# Shaping a minibinder for a bacterial nucleotidyltransferase

The site considered here, on a bacterial nucleotidyltransferase family protein, poses a mixed chemical problem. A helix displays both acidic and greasy side chains, and beside it lie a strand and several loops. A binder must cover the nonpolar surface without leaving charges or backbone groups buried and unpaired. All structures and outcomes below come from computational prediction, and none from experiment.

Target sequence: MNSISLSQEAINELINGLLLIMKNNLAAIVLYGSVARGTDSAESDVDVAVLLKQSLSSEQEDGLSELMVNLNLKYGRVFSIVDIEEKMYEQWKEVVPFYKNLSKEGNKLWTAA

Starting binder, 79 residues: MSAEERIRRIAFQIFRAFHRQLGRKGPPSRLARIALRLLEAVAEALGDEDELDVSARLEFENLFGEEVEGDLSFRIVLQ

Modelled complex:
Amino acid sequence: MNSISLSQEAINELINGLLLIMKNNLAAIVLYGSVARGTDSAESDVDVAVLLKQSLSSEQEDGLSELMVNLNLKYGRVFSIVDIEEKMYEQWKEVVPFYKNLSKEGNKLWTAA
Amino acid sequence: MSAEERIRRIAFQIFRAFHRQLGRKGPPSRLARIALRLLEAVAEALGDEDELDVSARLEFENLFGEEVEGDLSFRIVLQ
């Protein structure tokens, strides 16, 4: 019997929050790090990359900060969210170690059509 | 203002400062943990006051996996 975990509720809140904040600016939401590699520890960090079509507006930046507060204070886990311009990611994913690892190990939670 | 709302307002200002001043320098998992530890320290140092200047030099991992230093400076304002 599979139980519904707190991480599933948190992941849903993350996705829905980012969709509301970023709207048409959102290209993808990608999990990376130990969670994406398949760690089963309940205390592992939740590492998230948000791929964007353009730089954050001031309103989007504030919204992201508020979402970080909500997730980090509510779920008893460390959520880290990095925003990356999609064009920079595509340009440098074969060179920059962080982007290269994201490309190889990232698990897309959501992608724009 | 409740103690919970006070903590949330402090946390918002810390996360915003991290994003604005440090967020493009490296992957954020270490930065998120530092921010949460800073929240504890700032809440303690602020006590019942409504303003606090925060300055720190932080060590974190950059996009190339190297330990680097970054400066953080901002002001907490609750009223």

At the start, the binder's first helix lies against the target's helix, with F12 and F15 supplying aromatic surface and R20 pairing with the target's E61 and D62. The binder's second helix reaches the target's D45, V78 and S80, while its L63 and F64 meet the region around the target's F98. Each variant is made from the best design so far and compared with it.

## 1. K25Y

With K25Y, in the loop between the binder's first two helices, predicted affinity rises. Neither lysine nor tyrosine touches the target consistently. Elsewhere, the binder's F15 trades the target's N72 for S65, and its H19 trades D83 for L64 and S65. These shifts do not clearly explain the gain. Y25 is carried forward.

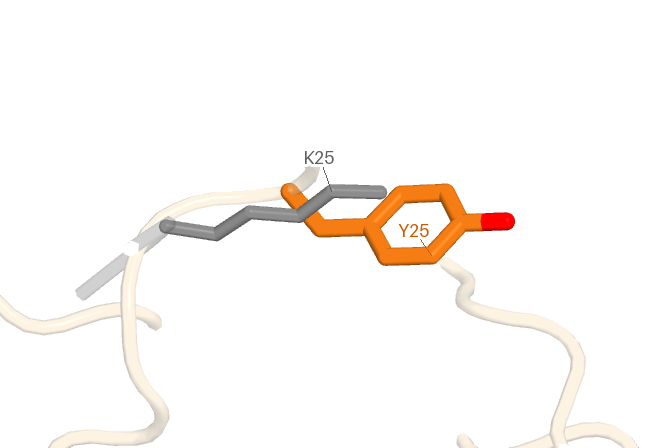
K25Y, with no target residue near enough to draw; close-ups show the old side chain in gray, the new one in orange and target residues in blue. Dashes in these pictures mark polar contacts in a single prediction; the text counts only contacts that most of the models share.

## 2. P27M

P27M, in the same loop, is predicted to bind better. Proline only grazes the target's V82, whereas methionine rests against M68, and its backbone hydrogen-bonds to S80 and to the backbone of I81. The binder's Y25 and G26 also gain backbone hydrogen bonds to the target's D83, although the first helix gives up some contact.

Proline has no amide hydrogen to donate and restricts the backbone. Replacing it with a flexible, nonpolar residue probably lets the loop pair with the target's strand. M27 is kept.

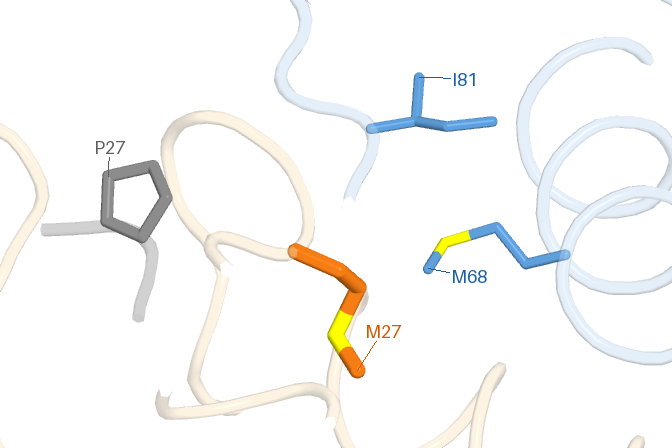
P27M beside the target's M68 and I81, with the old binder laid onto the new pose.

## 3. H19R

H19R, in the first helix, leaves predicted affinity about the same. Histidine touches the target's E61 and hydrogen-bonds to D83, and arginine forms salt bridges with both. However, the binder's G26 loses its bond to D83, and its R8 the bond to N70. Such losses may offset the charge pairing. H19 stays.

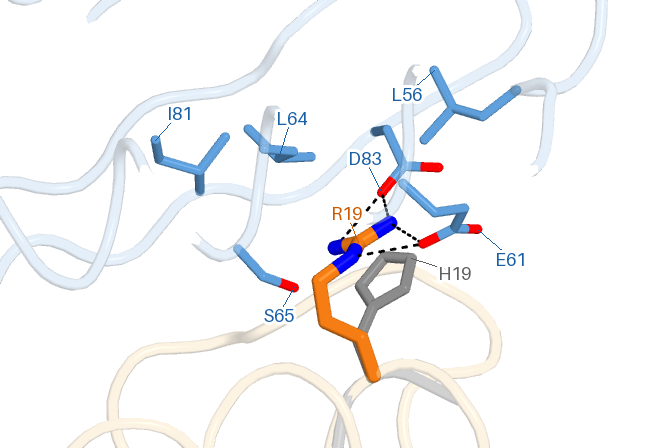
H19R among target residues including E61, L64 and D83.

## 4. M27Y

The M27Y variant comes out behind in the prediction. Tyrosine touches the target's V82 but gives up methionine's contact with M68 and the bonds to S80 and I81. The binder's Y25 and G26 also release D83. An available amide hydrogen is apparently not enough: the rigid ring may not fit where methionine does, displacing the loop. M27 is retained.

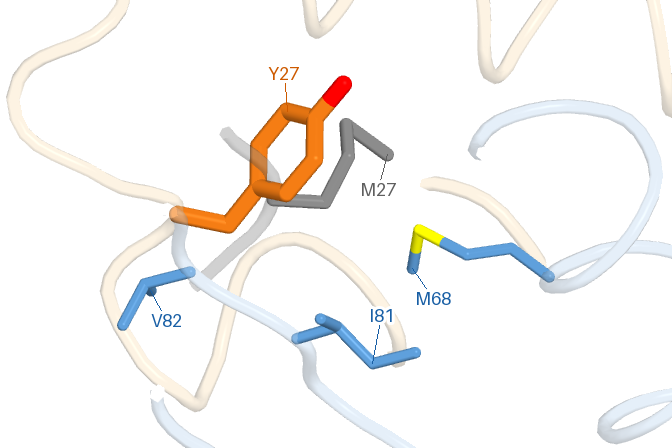
M27Y near the target's M68, I81 and V82.

## 5. L63I

Computed binding goes down with L63I, in a loop later in the binder. Leucine touches the target's V82 and F98, and isoleucine only F98. Farther away, the binder's Y25 and G26 lose their bonds to D83. That disruption may matter more than the local change, though the contacts do not show how it arises. Leucine stays.

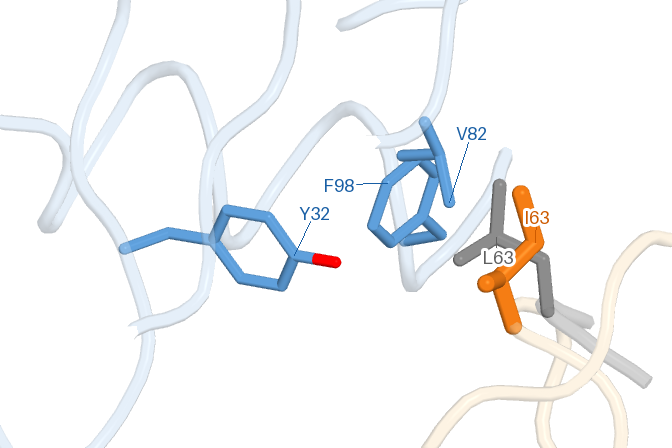
L63I with the target's Y32, V82 and F98.

## 6. F12Y

F12Y, in the first helix, makes a far poorer predicted binder. Phenylalanine lies across the target's D62, S65 and E66, but the variant adopts a different pose, with tyrosine against V95. The added hydroxyl may find neither room nor a suitable partner at the original site. Lying among polar residues does not guarantee that a ring will tolerate a polar group, and F12 remains.

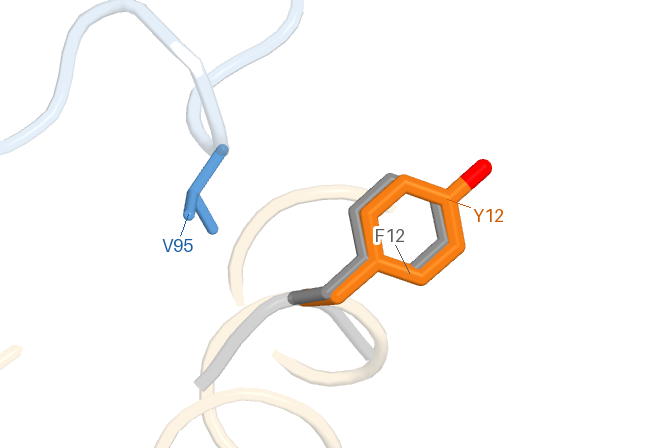
F12Y and the target's V95, with the old binder laid onto the new pose.

## 7. G26A

Predicted affinity falls sharply with G26A. Glycine's backbone hydrogen-bonds to the target's D83, while alanine touches V82 instead. The binder's Y25 and M27, on either side, lose their backbone pairing with D83 and I81. Glycine can adopt angles that other residues find costly, so the loop probably needs that freedom or lacks space for a methyl group. G26 is preserved.

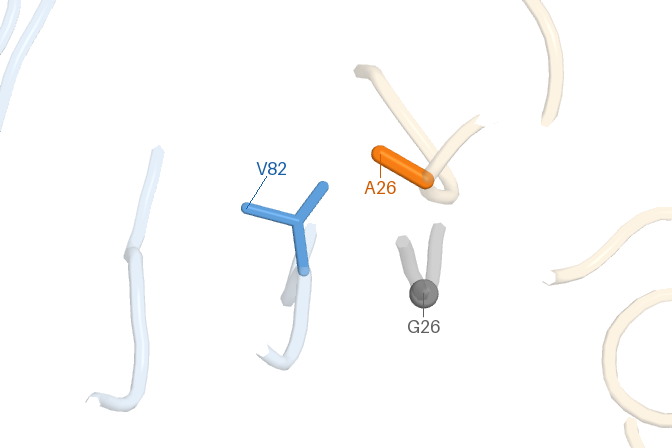
G26A next to the target's V82, with the old binder laid onto the new pose.

## 8. F64W

The F64W variant comes out roughly level in the prediction. This loop phenylalanine touches the target's V96, F98 and Y99, and tryptophan keeps only V96. The binder's neighbouring L63 lets go of V82 but gains Y99 and a backbone hydrogen bond to F98. The larger ring seems merely to redistribute contacts, so F64 stays.

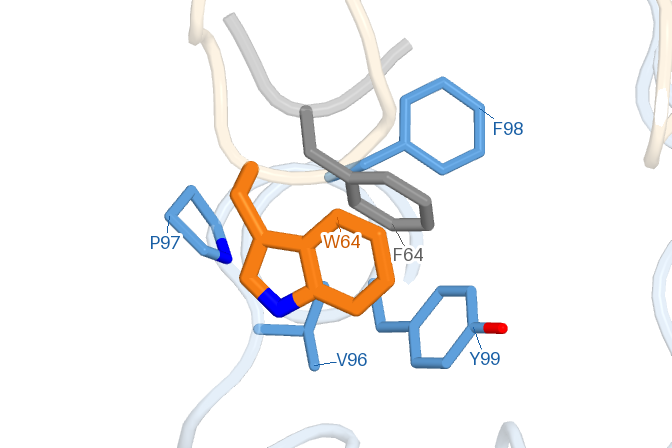
F64W beside the target's V96, P97, F98 and Y99.

## 9. A32V

A32V, in the binder's second helix, comes out ahead in the prediction. Alanine scarcely reaches the target's M68, V78 and F79, whereas valine sits firmly against V78 and S80. With no contact changes elsewhere, the likely explanation is that its extra methyl groups fill a small gap. V32 joins Y25 and M27 in the best design so far.

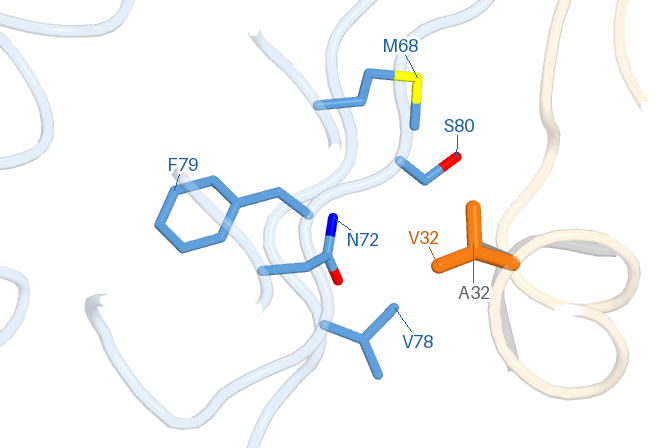
A32V among the target's M68, N72, V78, F79 and S80.

## 10. R8H

Computed binding holds about steady with R8H, near the start of the first helix. Arginine's hydrogen bond to the target's N70 gives way to histidine's contacts with V69 and L73. Either kind of interaction seems adequate here, and R8 is left in place.

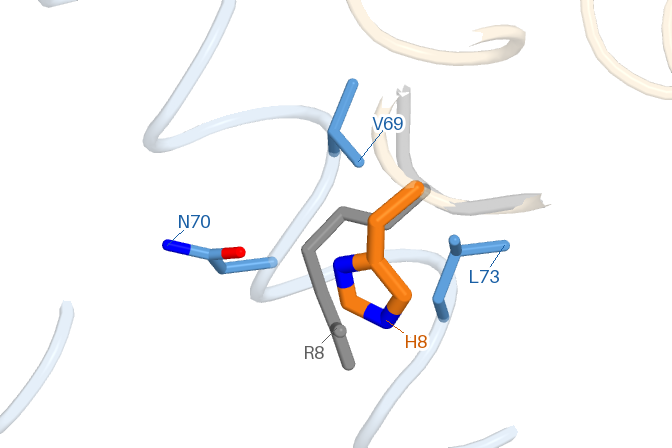
R8H near the target's V69, N70 and L73.

## 11. H19R

H19R, now in a binder carrying V32, again leaves predicted affinity essentially unchanged. Arginine replaces histidine's contacts to the target's E61 and D83 with salt bridges and also touches L64. Once more, the binder's G26 loses its bond to D83, suggesting that arginine and the loop compete for this residue. H19 stays.

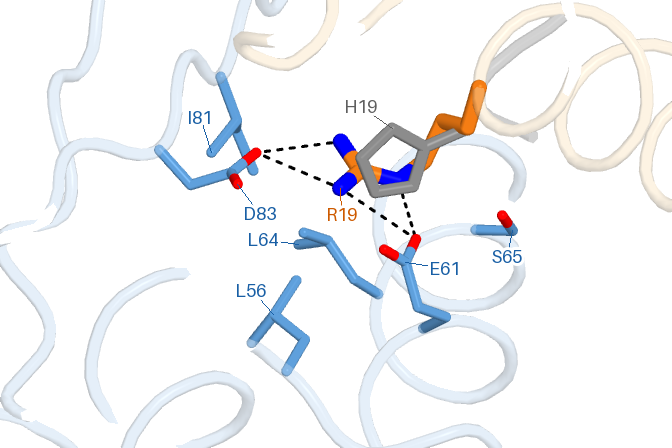
H19R in the V32 design, with target residues including E61, L64 and D83.

## 12. L63P

The L63P variant is predicted to bind about as well as the best design so far. Proline keeps leucine's contact with the target's F98 but not with V82. The binder also loses hydrogen bonds from H19 to D83 and from M27 and S29 to S80, so these appear individually less critical than one might assume. L63 is retained.

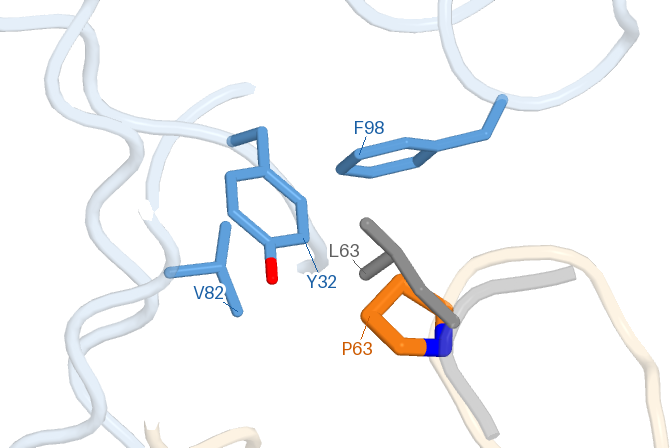
L63P alongside the target's Y32, V82 and F98.

## 13. V32S

With the binder mutation V32S, computed binding drops steeply. Serine still touches the target's S80 and adds a hydrogen bond to the backbone of F79, but loses valine's contact with V78. A buried hydroxyl must shed water, and the new bond probably repays neither that cost nor the missing nonpolar surface. Valine stays.

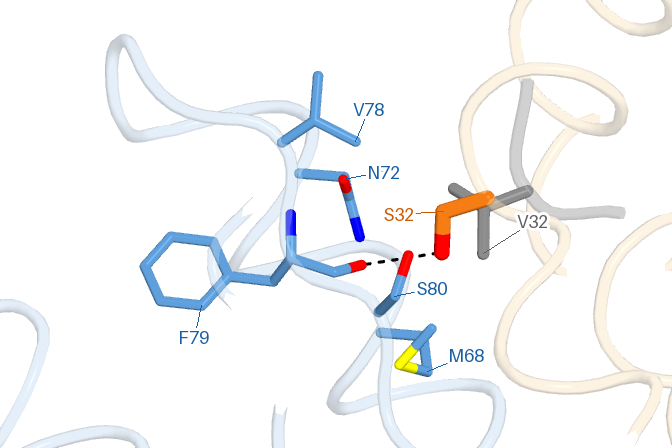
V32S with the target's V78, F79, S80 and nearby residues.

## 14. N62D

N62D, in the binder's first strand, makes little difference to predicted affinity. Neither side chain has a lasting contact with the target, so the added charge has no evident partner there. The binder keeps N62.

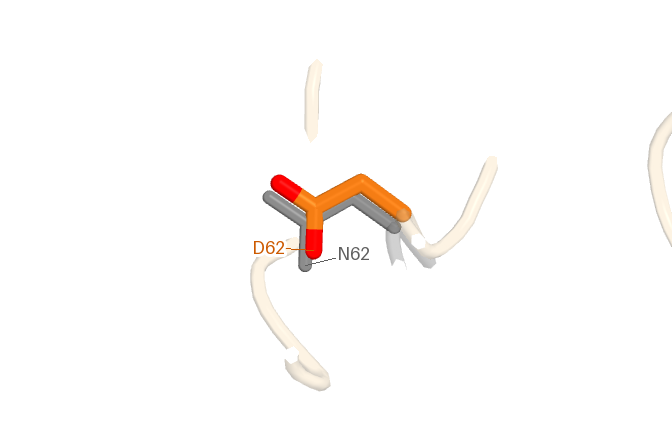
N62D, with no target residue close enough to be drawn.

## 15. Y25W

Y25W gives a comparable predicted binder. Both residues pair with the target's D83 from backbone to backbone, an interaction that does not directly involve the ring. This probably explains the tolerance, and Y25 remains.

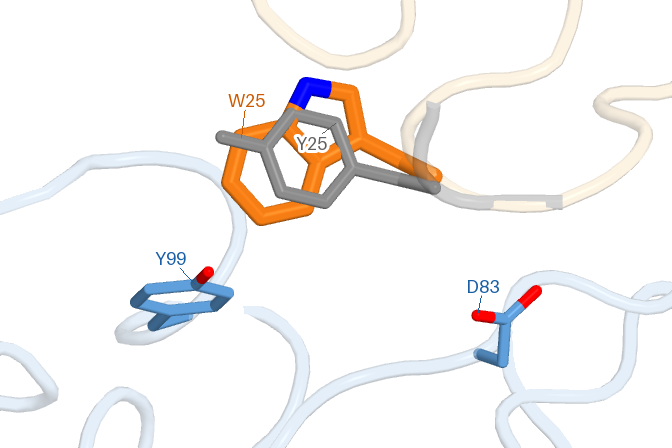
Y25W near the target's D83 and Y99.

## 16. V32L

The V32L variant is predicted to bind worse. Leucine keeps valine's contacts with the target's V78 and S80 and extends to M68 and F79, but touching more need not mean fitting better. Taken with alanine and serine, it suggests a small nonpolar space that valine fills and leucine crowds. V32 is kept.

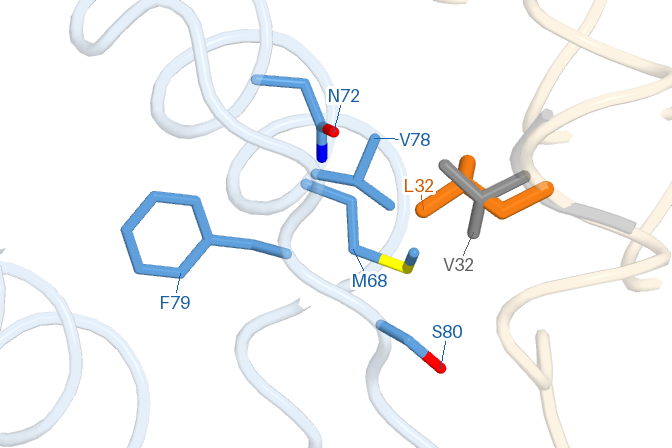
V32L among the target's M68, N72, V78, F79 and S80.

## 17. L63A

Predicted affinity hardly moves with L63A. Alanine still meets the target's F98 but no longer V82, while the binder's H19 loses its bond to D83 and its V32 loses contact with S80. Leucine's bulk seems dispensable, but removing it offers no advantage, so it stays.

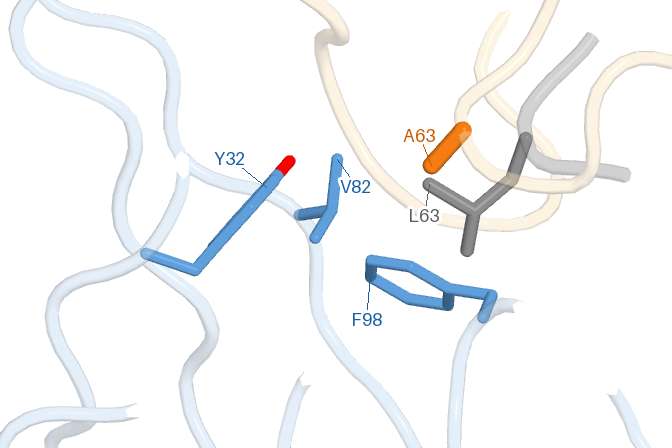
L63A facing the target's Y32, V82 and F98.

## 18. L63V

L63V finishes about even in the prediction, and is not adopted. Valine keeps the target's F98 and loses V82, and the binder's H19 again releases D83. Since proline, alanine and valine all do without V82, that loss is an unlikely explanation for isoleucine's setback. Only isoleucine, tried before V32 was present, also broke the bonds of the binder's Y25 and G26 to D83.

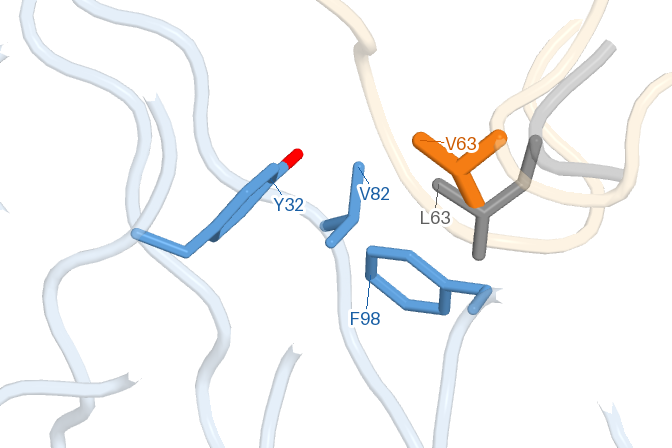
L63V with the target's Y32, V82 and F98.

## The resulting design

The best design overall carries K25Y + P27M + A32V. It is predicted to bind far better than the starting binder, and its interface is modelled with confidence.

Final sequence: MSAEERIRRIAFQIFRAFHRQLGRYGMPSRLVRIALRLLEAVAEALGDEDELDVSARLEFENLFGEEVEGDLSFRIVLQ

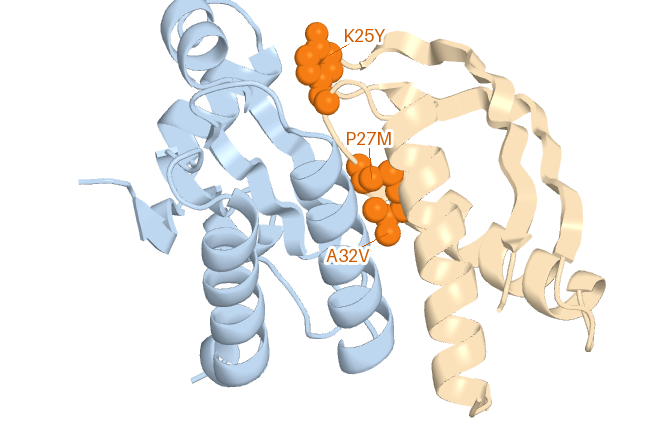
The final complex, with the target pale blue, the binder pale orange and the side chains that differ from the start as orange spheres.

## What this target wants from a binder

The predictions favor a loop that pairs its backbone with the target's strand from S80 to D83. In the binder, this calls for glycine at 26 and flexible, nonpolar methionine at 27, which reaches the target's M68. Tyrosine or tryptophan serves at 25. They also favor a compact nonpolar side chain at binder position 32, with valine the best of those tried against the target's V78 and S80.

Along the target's helix, the models favor phenylalanine over tyrosine at binder position 12. The binder's F15 covers the target's M68 and V69, its R20 pairs with E61 and D62, and its R33 with D45, although none of these was varied. Binder positions 8, 19, 62 and 64 tolerate the alternatives tried, and position 63 accepts several nonpolar residues against the target's F98.

The predictions argue most strongly against tyrosine at binder position 12, alanine at 26 and serine at 32, and also against tyrosine at 27, leucine at 32 and isoleucine at 63. Overall, they favor a snug fit and intact backbone pairing over extra bulk or extra salt bridges.